Mutating a minibinder against a cyclophilin-like domain

The target is a cyclophilin-like domain-containing protein from Desulfovibrionaceae.

Target sequence: MKIWIPTVCLALAVSHGVQATDGEAAERIRLATEGAEVVIVLNDNAAARDLLSMLPLTLEFDDYNHTEKIGYPPRKLTTGDAPTRCDPEAGSFTYYIPWGNLALFYRDFRPSANLAPLGTVESGLDGLVRLDGPFSARLERMD

Starting binder sequence: MSEFEEYYKKKSNLSEEEKEILIEILLELLEFLGKNRDKFSQEEYYEALDKLEEIFAKYVGDFKLREEMFKDYYQ

Predicted starting complex, target first:
């Protein structure tokens, strides 16, 4: 009975040694510049996935209101099923819909509409906070 | 970049003079919100701020001016 199927189909069943580990952890990205390297764990939503689809990127960032670093991706993100409101805190990585900018908070901020949560900083926030003025950073997946 | 630019161009056909009038109106509304902060619940105040920021982004679109205008009202 199983002879005819296992002999032919086992190649499909066995060929799945690709990434047994991929399904266990959330996607991570790295934001790197001279003097700082930030690791961000992404949320599982459409906006975060759309950002991932564009990486790697080199973007310009600047400070806003002494609470966040902001940068513009080359196009607006699709937000899809992503929440569009959040209460950002230090380490929140977000997308502000009206301007189409990424926003990486390093201090708490008030609850905000039109702010899609993309992820949370896992490490490196202190180094980012110490950067004064505009900077160029590379964003890339941590596969 | 096309979708944002398309809507921005269409909705922000304001002349520089018209943008200046809008900025003055937004500044008066921000001053009103700040002076009357205690008359609003936190939720009402933040919703009003969010609305003003949306209008500014849509019709003015000057990011450095945004910081100057709004930063003192985020409390």
């Amino acid at each position: 009975m199983k002879i005819w199927i296992p002999t032919v189909c086992l190649a499909l069943a066995v060929s799945h040694g690709v990434q047994a580990t991929d399904g266990e952890a959330a996607e991570r990205i790295r934001l790197a510049t001279e003097g700082a390297e930030v690791v961000i764990v992404l949320n599982d939503n459409a906006a975060a996935r759309d950002l991932l689809s564009m990486l790697p990127l080199t973007l310009e960032f600047d400070d806003y209101n002494h609470t966040e670093k902001i940068g513009y991706p080359p196009r607006k993100l699709t937000t899809g099923d992503a929440p569009t409101r959040c209460d950002p805190e230090a380490g929140s990585f977000t997308y502000y819909i009206p301007w189409g900018n990424l926003a990486l908070f390093y201090r708490d901020f008030r609850p905000s509409a039109n702010l899609a949560p993309l992820g949370t900083v896992e490490s490196g926030l202190d180094g980012l906070v110490r950067l004064d003025g505009p900077f160029s950073a590379r964003l890339e997946r941590m596969d | 970049m096309s979708e944002f630019e398309e809507y921005y161009k269409k909705k922000s056909n304001l002349s520089e003079e018209e943008k200046e009038i809008l900025i003055e109106i937004l500044l008066e509304l921000l001053e009103f919100l700040g002076k009357n902060r205690d008359k609003f619940s936190q939720e009402e105040y933040y919703e009003a701020l969010d609305k003003l920021e949306e209008i500014f982004a849509k019709y003015v679109g000057d990011f450095k001016l945004r910081e100057e205008m709004f930063k003192d009202y985020y409390q």

Every structure and effect on binding described here is a computed prediction, plausible perhaps, but not measured.

Trial 1. With the starting design as the parent, what does R66N in the binder's helix 4 do?

Prediction: The variant ranks far worse. In the parent, R66 hydrogen-bonds to target Y64 and lies against target Y64, Y96 and W99. With asparagine, the binder cannot be placed reliably, perhaps because the shorter side chain fails to reach this aromatic cluster.

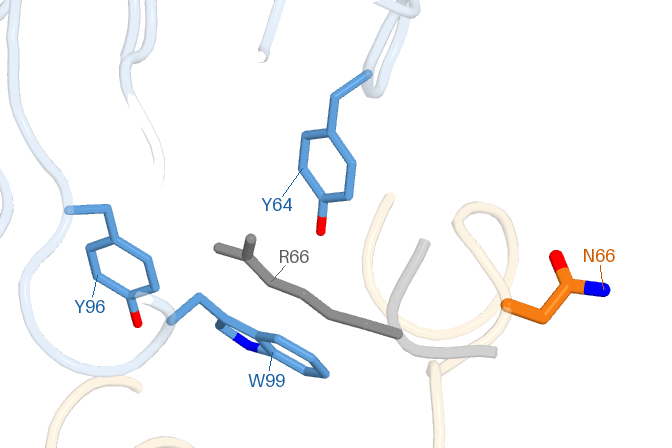
R66N overlaid on the parent's pose, with the old side chain gray, the new one orange, and target Y64, Y96 and W99 blue. These views use one predicted model apiece and draw its polar contacts as dashes; the discussion ignores those that don't recur across predictions.

Trial 2. How does an aromatic ring at the same position, R66Y, fare?

Prediction: It is predicted to bind far worse, and no dependable pose emerges. Although the neighboring target residues are aromatic, a rigid ring may be unable to follow the path of the flexible arginine.

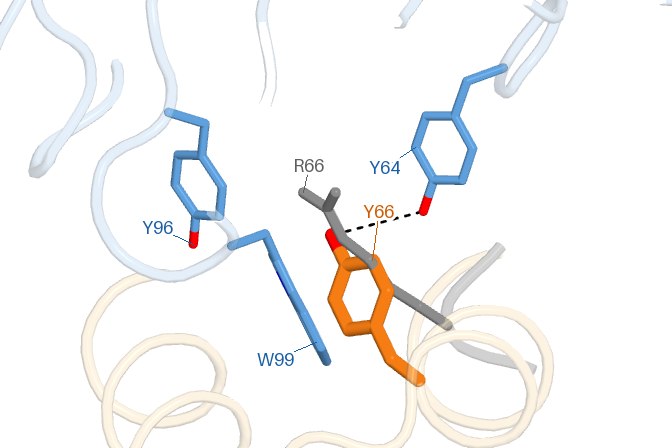
R66Y beside target Y64, Y96 and W99.

Trial 3. What happens when E67D shortens an acidic side chain in helix 4?

Prediction: The design ranks worse. Binder E67 rests on target Y64 and hydrogen-bonds to the backbone of target N65, whereas the variant's placement is uncertain. Since the charge is unchanged, reach or aspartate's lower helix propensity may be responsible.

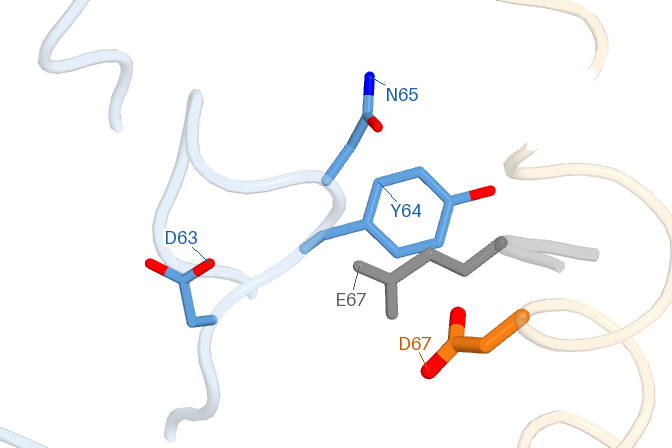
E67D with target D63, Y64 and N65.

Trial 4. Does K71H, farther along helix 4, change the ranking?

Prediction: It ranks about the same, so the parent stays. The lysine only grazes target N65, while histidine lies against it and forms a hydrogen bond. An added polar contact need not help, possibly because it replaces similar bonds to water.

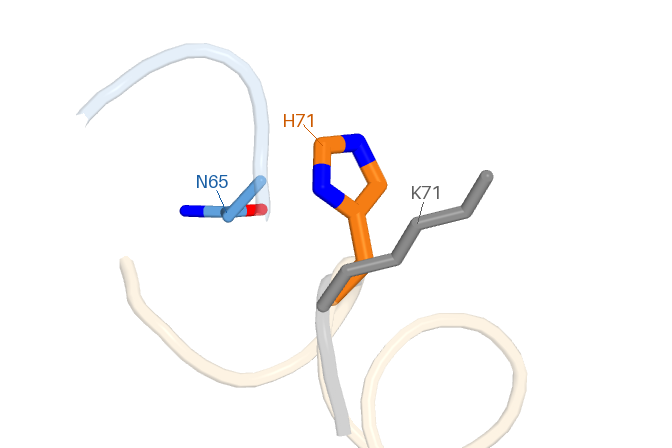
K71H next to target N65.

Trial 5. What follows from M1W+K71N, at the binder's N-terminus and in helix 4?

Prediction: The pair ranks far worse. In the parent, M1 has no lasting target contact and K71 only brushes target N65, so the contacts do not explain why the variant lacks a reliable pose. Neither mutation can be blamed individually.

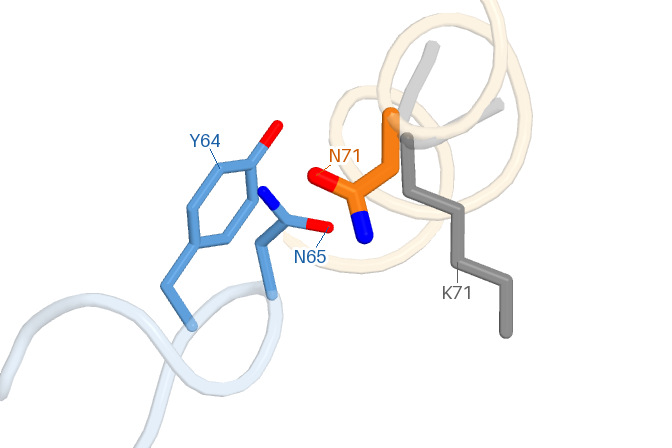
K71N overlaid on the parent's pose, near target Y64 and N65.

Trial 6. How does the binder respond to R66W?

Prediction: Predicted binding is far worse. No trustworthy arrangement replaces the arginine's contacts with target Y64, Y96 and W99. Together with the tyrosine result, this suggests that bulky rings fit poorly at binder position 66.

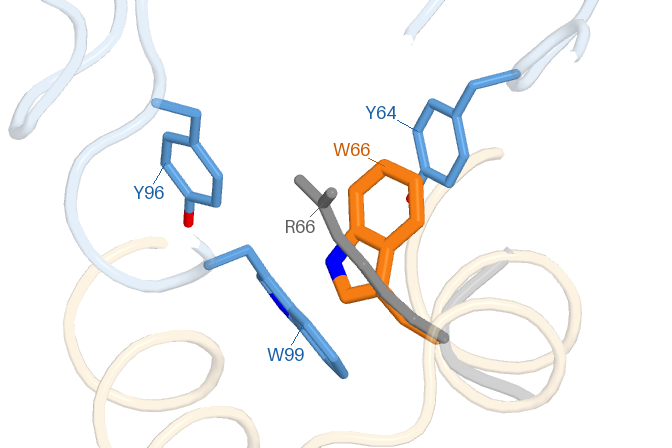
R66W superimposed on the parent's pose, with target Y64, Y96 and W99.

Trial 7. What is the effect of Y46L+D62W, in the binder's helix 3 and a loop?

Prediction: This variant ranks far worse, with its position on the target unresolved. In the parent, binder Y46 lies against target R110 and P111, and binder D62 skims target W99. Losing the tyrosine or crowding the loop could each matter, and this trial cannot separate them.

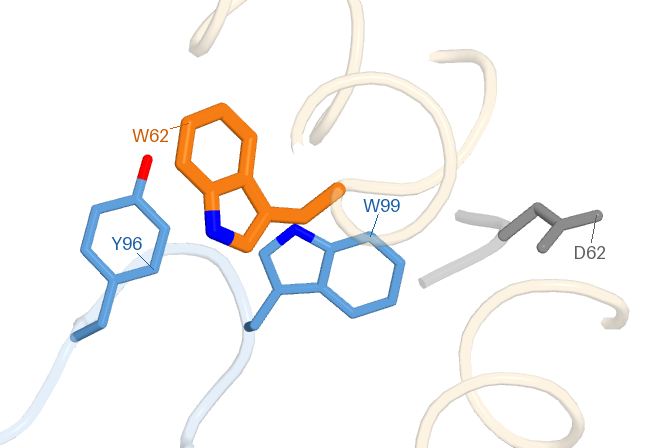
Binder D62W overlaid on the parent's pose, near target Y96 and W99.

Trial 8. Where does Y74I, in the binder's C-terminal loop, rank?

Prediction: It ranks worse than the parent. Y74 hydrogen-bonds to target Y64 and touches target Y64, N65 and F109, while the isoleucine variant has no convincing pose. The smaller side chain has neither a hydroxyl nor a flat ring, and either loss could contribute.

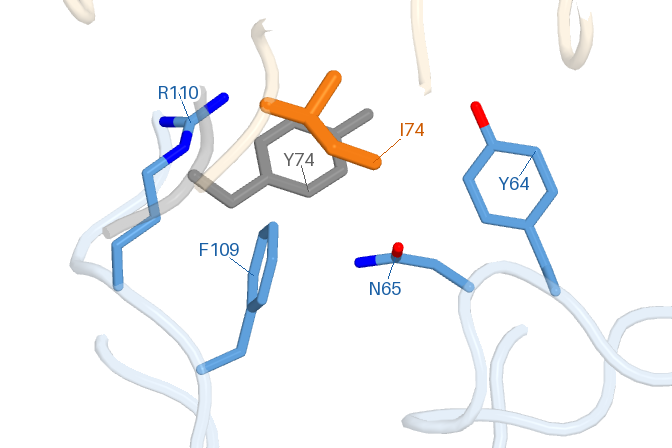
Y74I among target Y64, N65, F109 and R110.

Trial 9. What does E67P do within helix 4?

Prediction: The binder is predicted to bind far worse and cannot be positioned with confidence. Proline removes the glutamate that meets target Y64 and N65. It also lacks a backbone amide hydrogen and may distort the helix, which would fit a larger penalty than aspartate's.

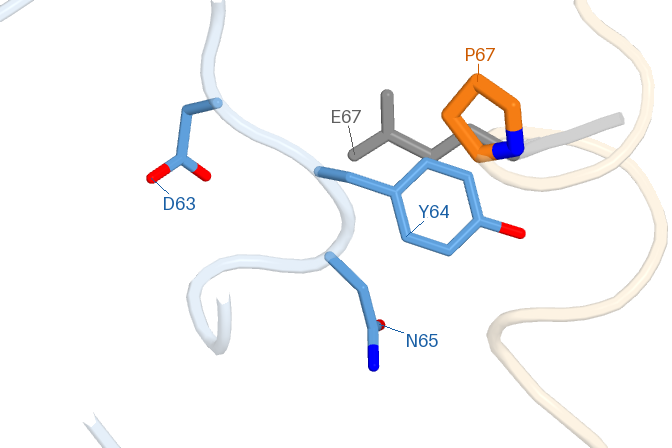
E67P laid over the parent's pose, with target D63, Y64 and N65.

Trial 10. How does Y46L fare by itself?

Prediction: Alone, it ranks far worse and gives no reliable pose. Leucine probably cannot replace the broad ring that meets target R110 and P111. This mutation is enough to account for the outcome of trial 7, though the effect of D62W remains unknown.

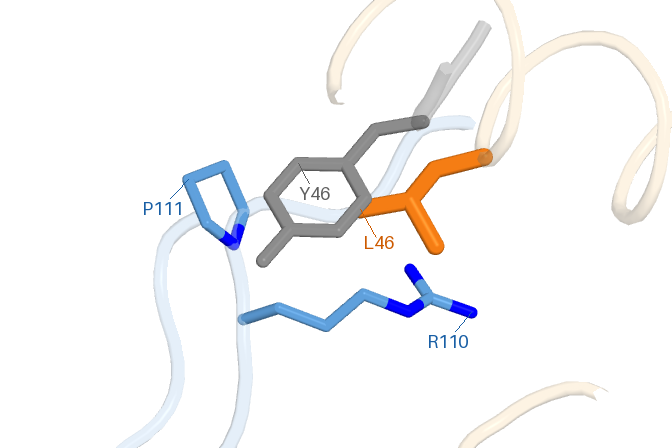
Y46L beside target R110 and P111.

Trial 11. What happens when helix 4 takes F63H+R66Q?

Prediction: The pair ranks better and becomes the parent. Binder F63 contacts target Y64, I70 and W99; histidine keeps Y64 and W99, leaves I70 and hydrogen-bonds to target Y72. Binder Q66 trades the arginine's packing and its bond to target Y64 for hydrogen bonds to target Y96 and W99.

Elsewhere, binder E53 gains a salt bridge to target R110, while binder F56 and Y74 stop packing against target W99 and Y64, respectively. The polar groups on the target's rings seem to welcome hydrogen-bonding partners, but neither mutation can take the credit alone.

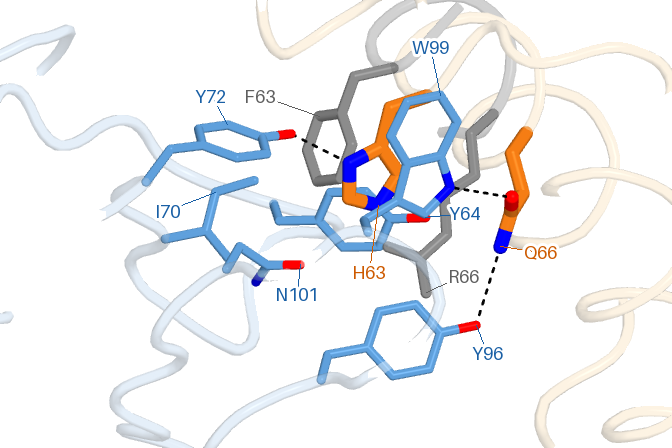
F63H+R66Q with target Y64, I70, Y72, Y96, W99 and N101.

Trial 12. On this parent, what does D50Q in helix 3 do?

Prediction: It ranks far worse. Binder D50 forms a salt bridge with target R110, touches target S112 and A113, and hydrogen-bonds to the A113 backbone. With glutamine the pose becomes uncertain, plausibly because the side chain is both longer and uncharged.

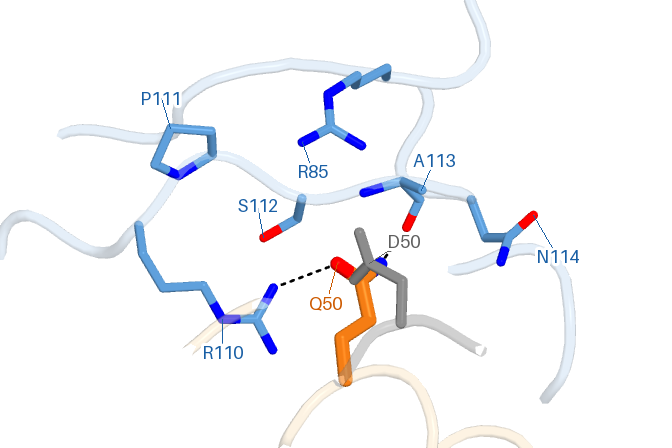
D50Q with target R85, R110, P111, S112, A113 and N114.

Trial 13. How does Q66V compare with the parent?

Prediction: It is predicted to bind far worse, without a settled pose. Valine's side chain cannot make the glutamine's hydrogen bonds to target Y96 and W99, and its short, branched shape may also suit the helix poorly.

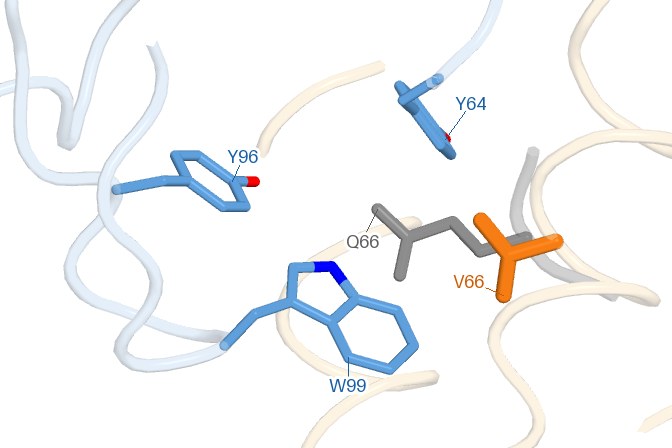
Q66V beside target Y64, Y96 and W99.

Trial 14. What comes of F4R in helix 1?

Prediction: The design ranks better, and F4R is carried forward. The phenylalanine lies against target E60, D62 and Y72; arginine instead forms a salt bridge with target D62 and touches target P134. Binder K64 also gains a salt bridge to target D62. A positive charge may suit this acidic patch, at least in this parent.

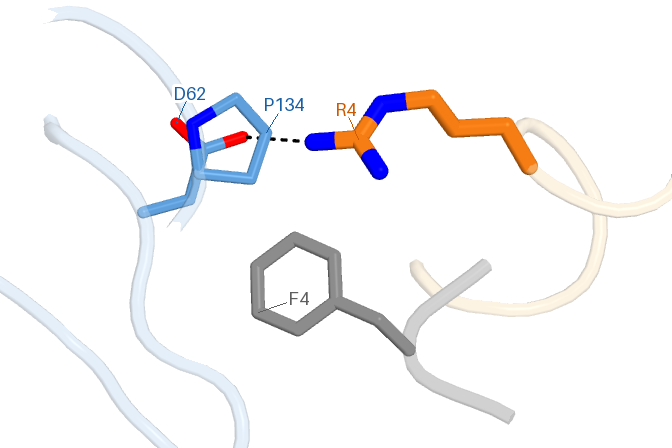
F4R near target D62 and P134, with the earlier binder overlaid on the new pose.

Trial 15. What if Q66E exchanges the amide for an acid?

Prediction: The variant ranks far worse. Glutamate hydrogen-bonds to target Y64 and W99 and rests against W99, but the bond to target Y96 is gone. Binder F56 regains contact with target W99, and binder Y74 bonds to target Y64. Meanwhile, binder R4 leaves target P134, and binder Y8 and K10 lose hydrogen bonds to target D62 and the P98 backbone. A negative charge among these rings may cost more than its contacts return.

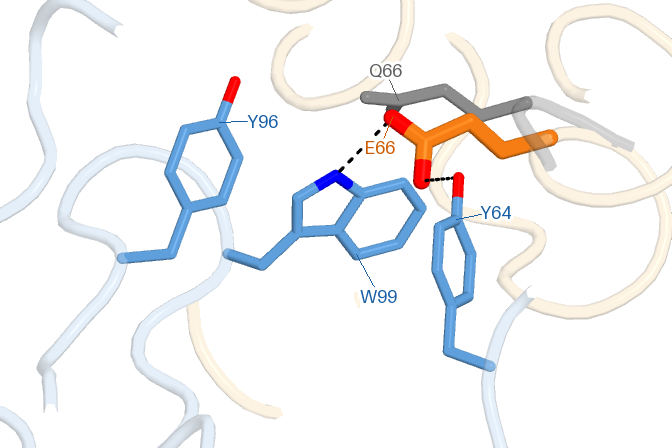
Q66E with target Y64, Y96 and W99.

Trial 16. How does the small, polar replacement Y46N fare?

Prediction: It ranks worse. Asparagine still touches target R110 but no longer target P111. Binder Y74 gains a hydrogen bond to target Y64, yet binder R4 loses its salt bridge, H63 its packing against target Y72, and Q66 its bond to target Y96. The tyrosine may therefore help seat the whole binder.

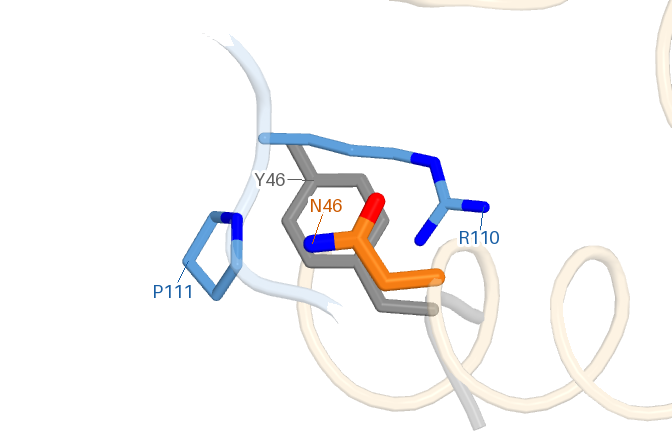
Y46N next to target R110 and P111.

Trial 17. What is the result of F56V in helix 3?

Prediction: It is predicted to bind better and becomes the parent. F56 has no persistent target contact at this stage, and valine only grazes target W99. Binder E53 gains a hydrogen bond to target Y96, while binder K64 loses its salt bridge to target D62. Direct contacts explain little, so the benefit may be indirect.

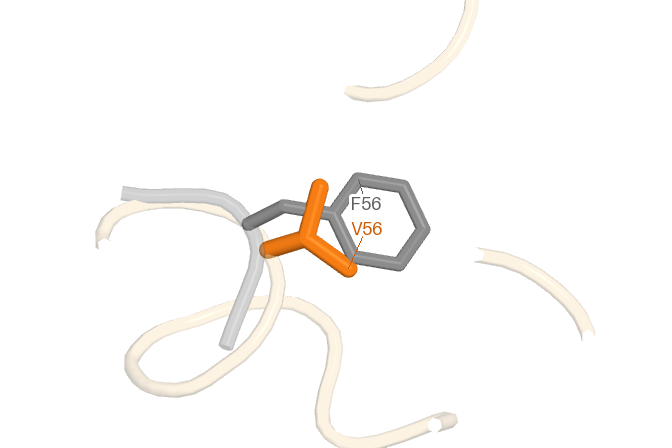
F56V, with no target residue near enough to be drawn.

Trial 18. What happens when D50E lengthens the acid in helix 3?

Prediction: The design ranks far worse. Glutamate keeps the salt bridge to target R110, along with the packing and backbone bond at target A113. However, binder Y46 leaves target P111, and binder E67 loses a backbone hydrogen bond with target Y64. The extra length may shift the binder, which would also fit the glutamine result.

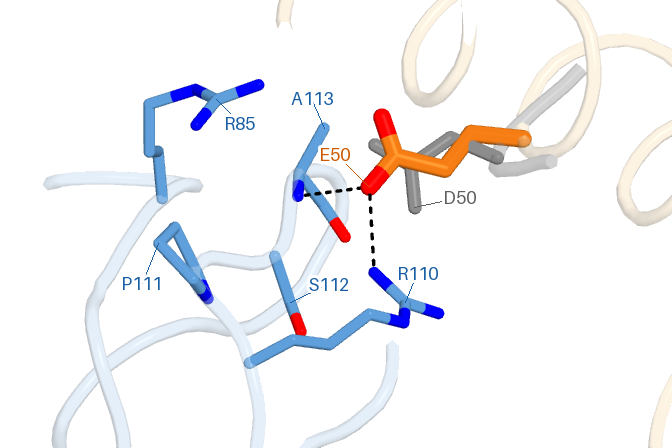
D50E among target R85, R110, P111, S112 and A113.

Trial 19. What does R4F do in the parent that now carries V56?

Prediction: It ranks about the same, and R4 stays. Phenylalanine makes no stable contact in place of the arginine's with target D62 and P134. Binder Y7 also loses its bond to the target E60 backbone, and binder Y8 its packing against target D62. The contacts do not explain the tie, which suggests that arginine's earlier advantage depends on context.

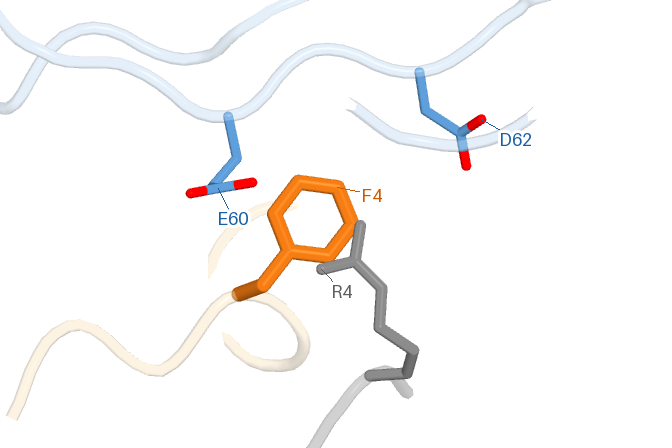
R4F near target E60 and D62, with the earlier binder overlaid on the new pose.

The best design carries F4R+F56V+F63H+R66Q. It ranks far better than the starting design, and its interface is predicted with confidence.

Final binder sequence: MSEREEYYKKKSNLSEEEKEILIEILLELLEFLGKNRDKFSQEEYYEALDKLEEIVAKYVGDHKLQEEMFKDYYQ

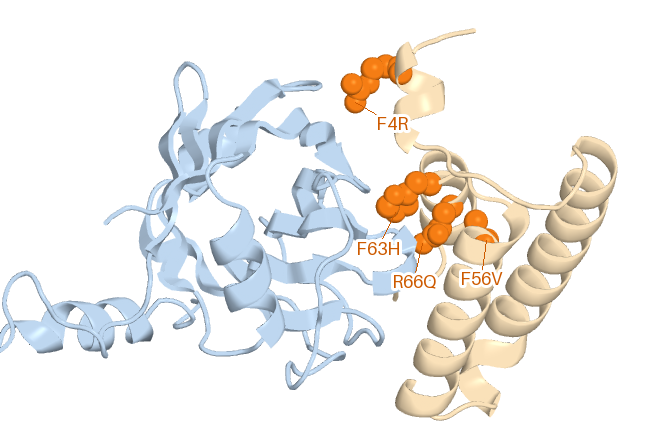
The final complex, with the target pale blue, the binder pale orange and the side chains that differ from the start as orange spheres.

What does this target want from a binder? At the target's aromatic cluster of Y64, Y72, Y96 and W99, the predictions favor hydrogen-bonding partners of suitable reach, namely binder H63 together with Q66. At the target loop from R110 to N114, they favor a tyrosine ring at binder position 46 and the short acid D50, accompanied by E53 and E54. Binder E67 and Y74 cover the region around target N65 and outrank the replacements tried.

Binder R4, Y7 and Y8 meet the target's acidic E60 and D62 patch, although arginine appears dispensable in the final design. At binder position 56, valine is favored over phenylalanine despite little direct contact.

The predictions argue against short, aromatic or acidic side chains at binder position 66, longer ones at 50, leucine or asparagine at 46, aspartate or proline at 67, and isoleucine at 74.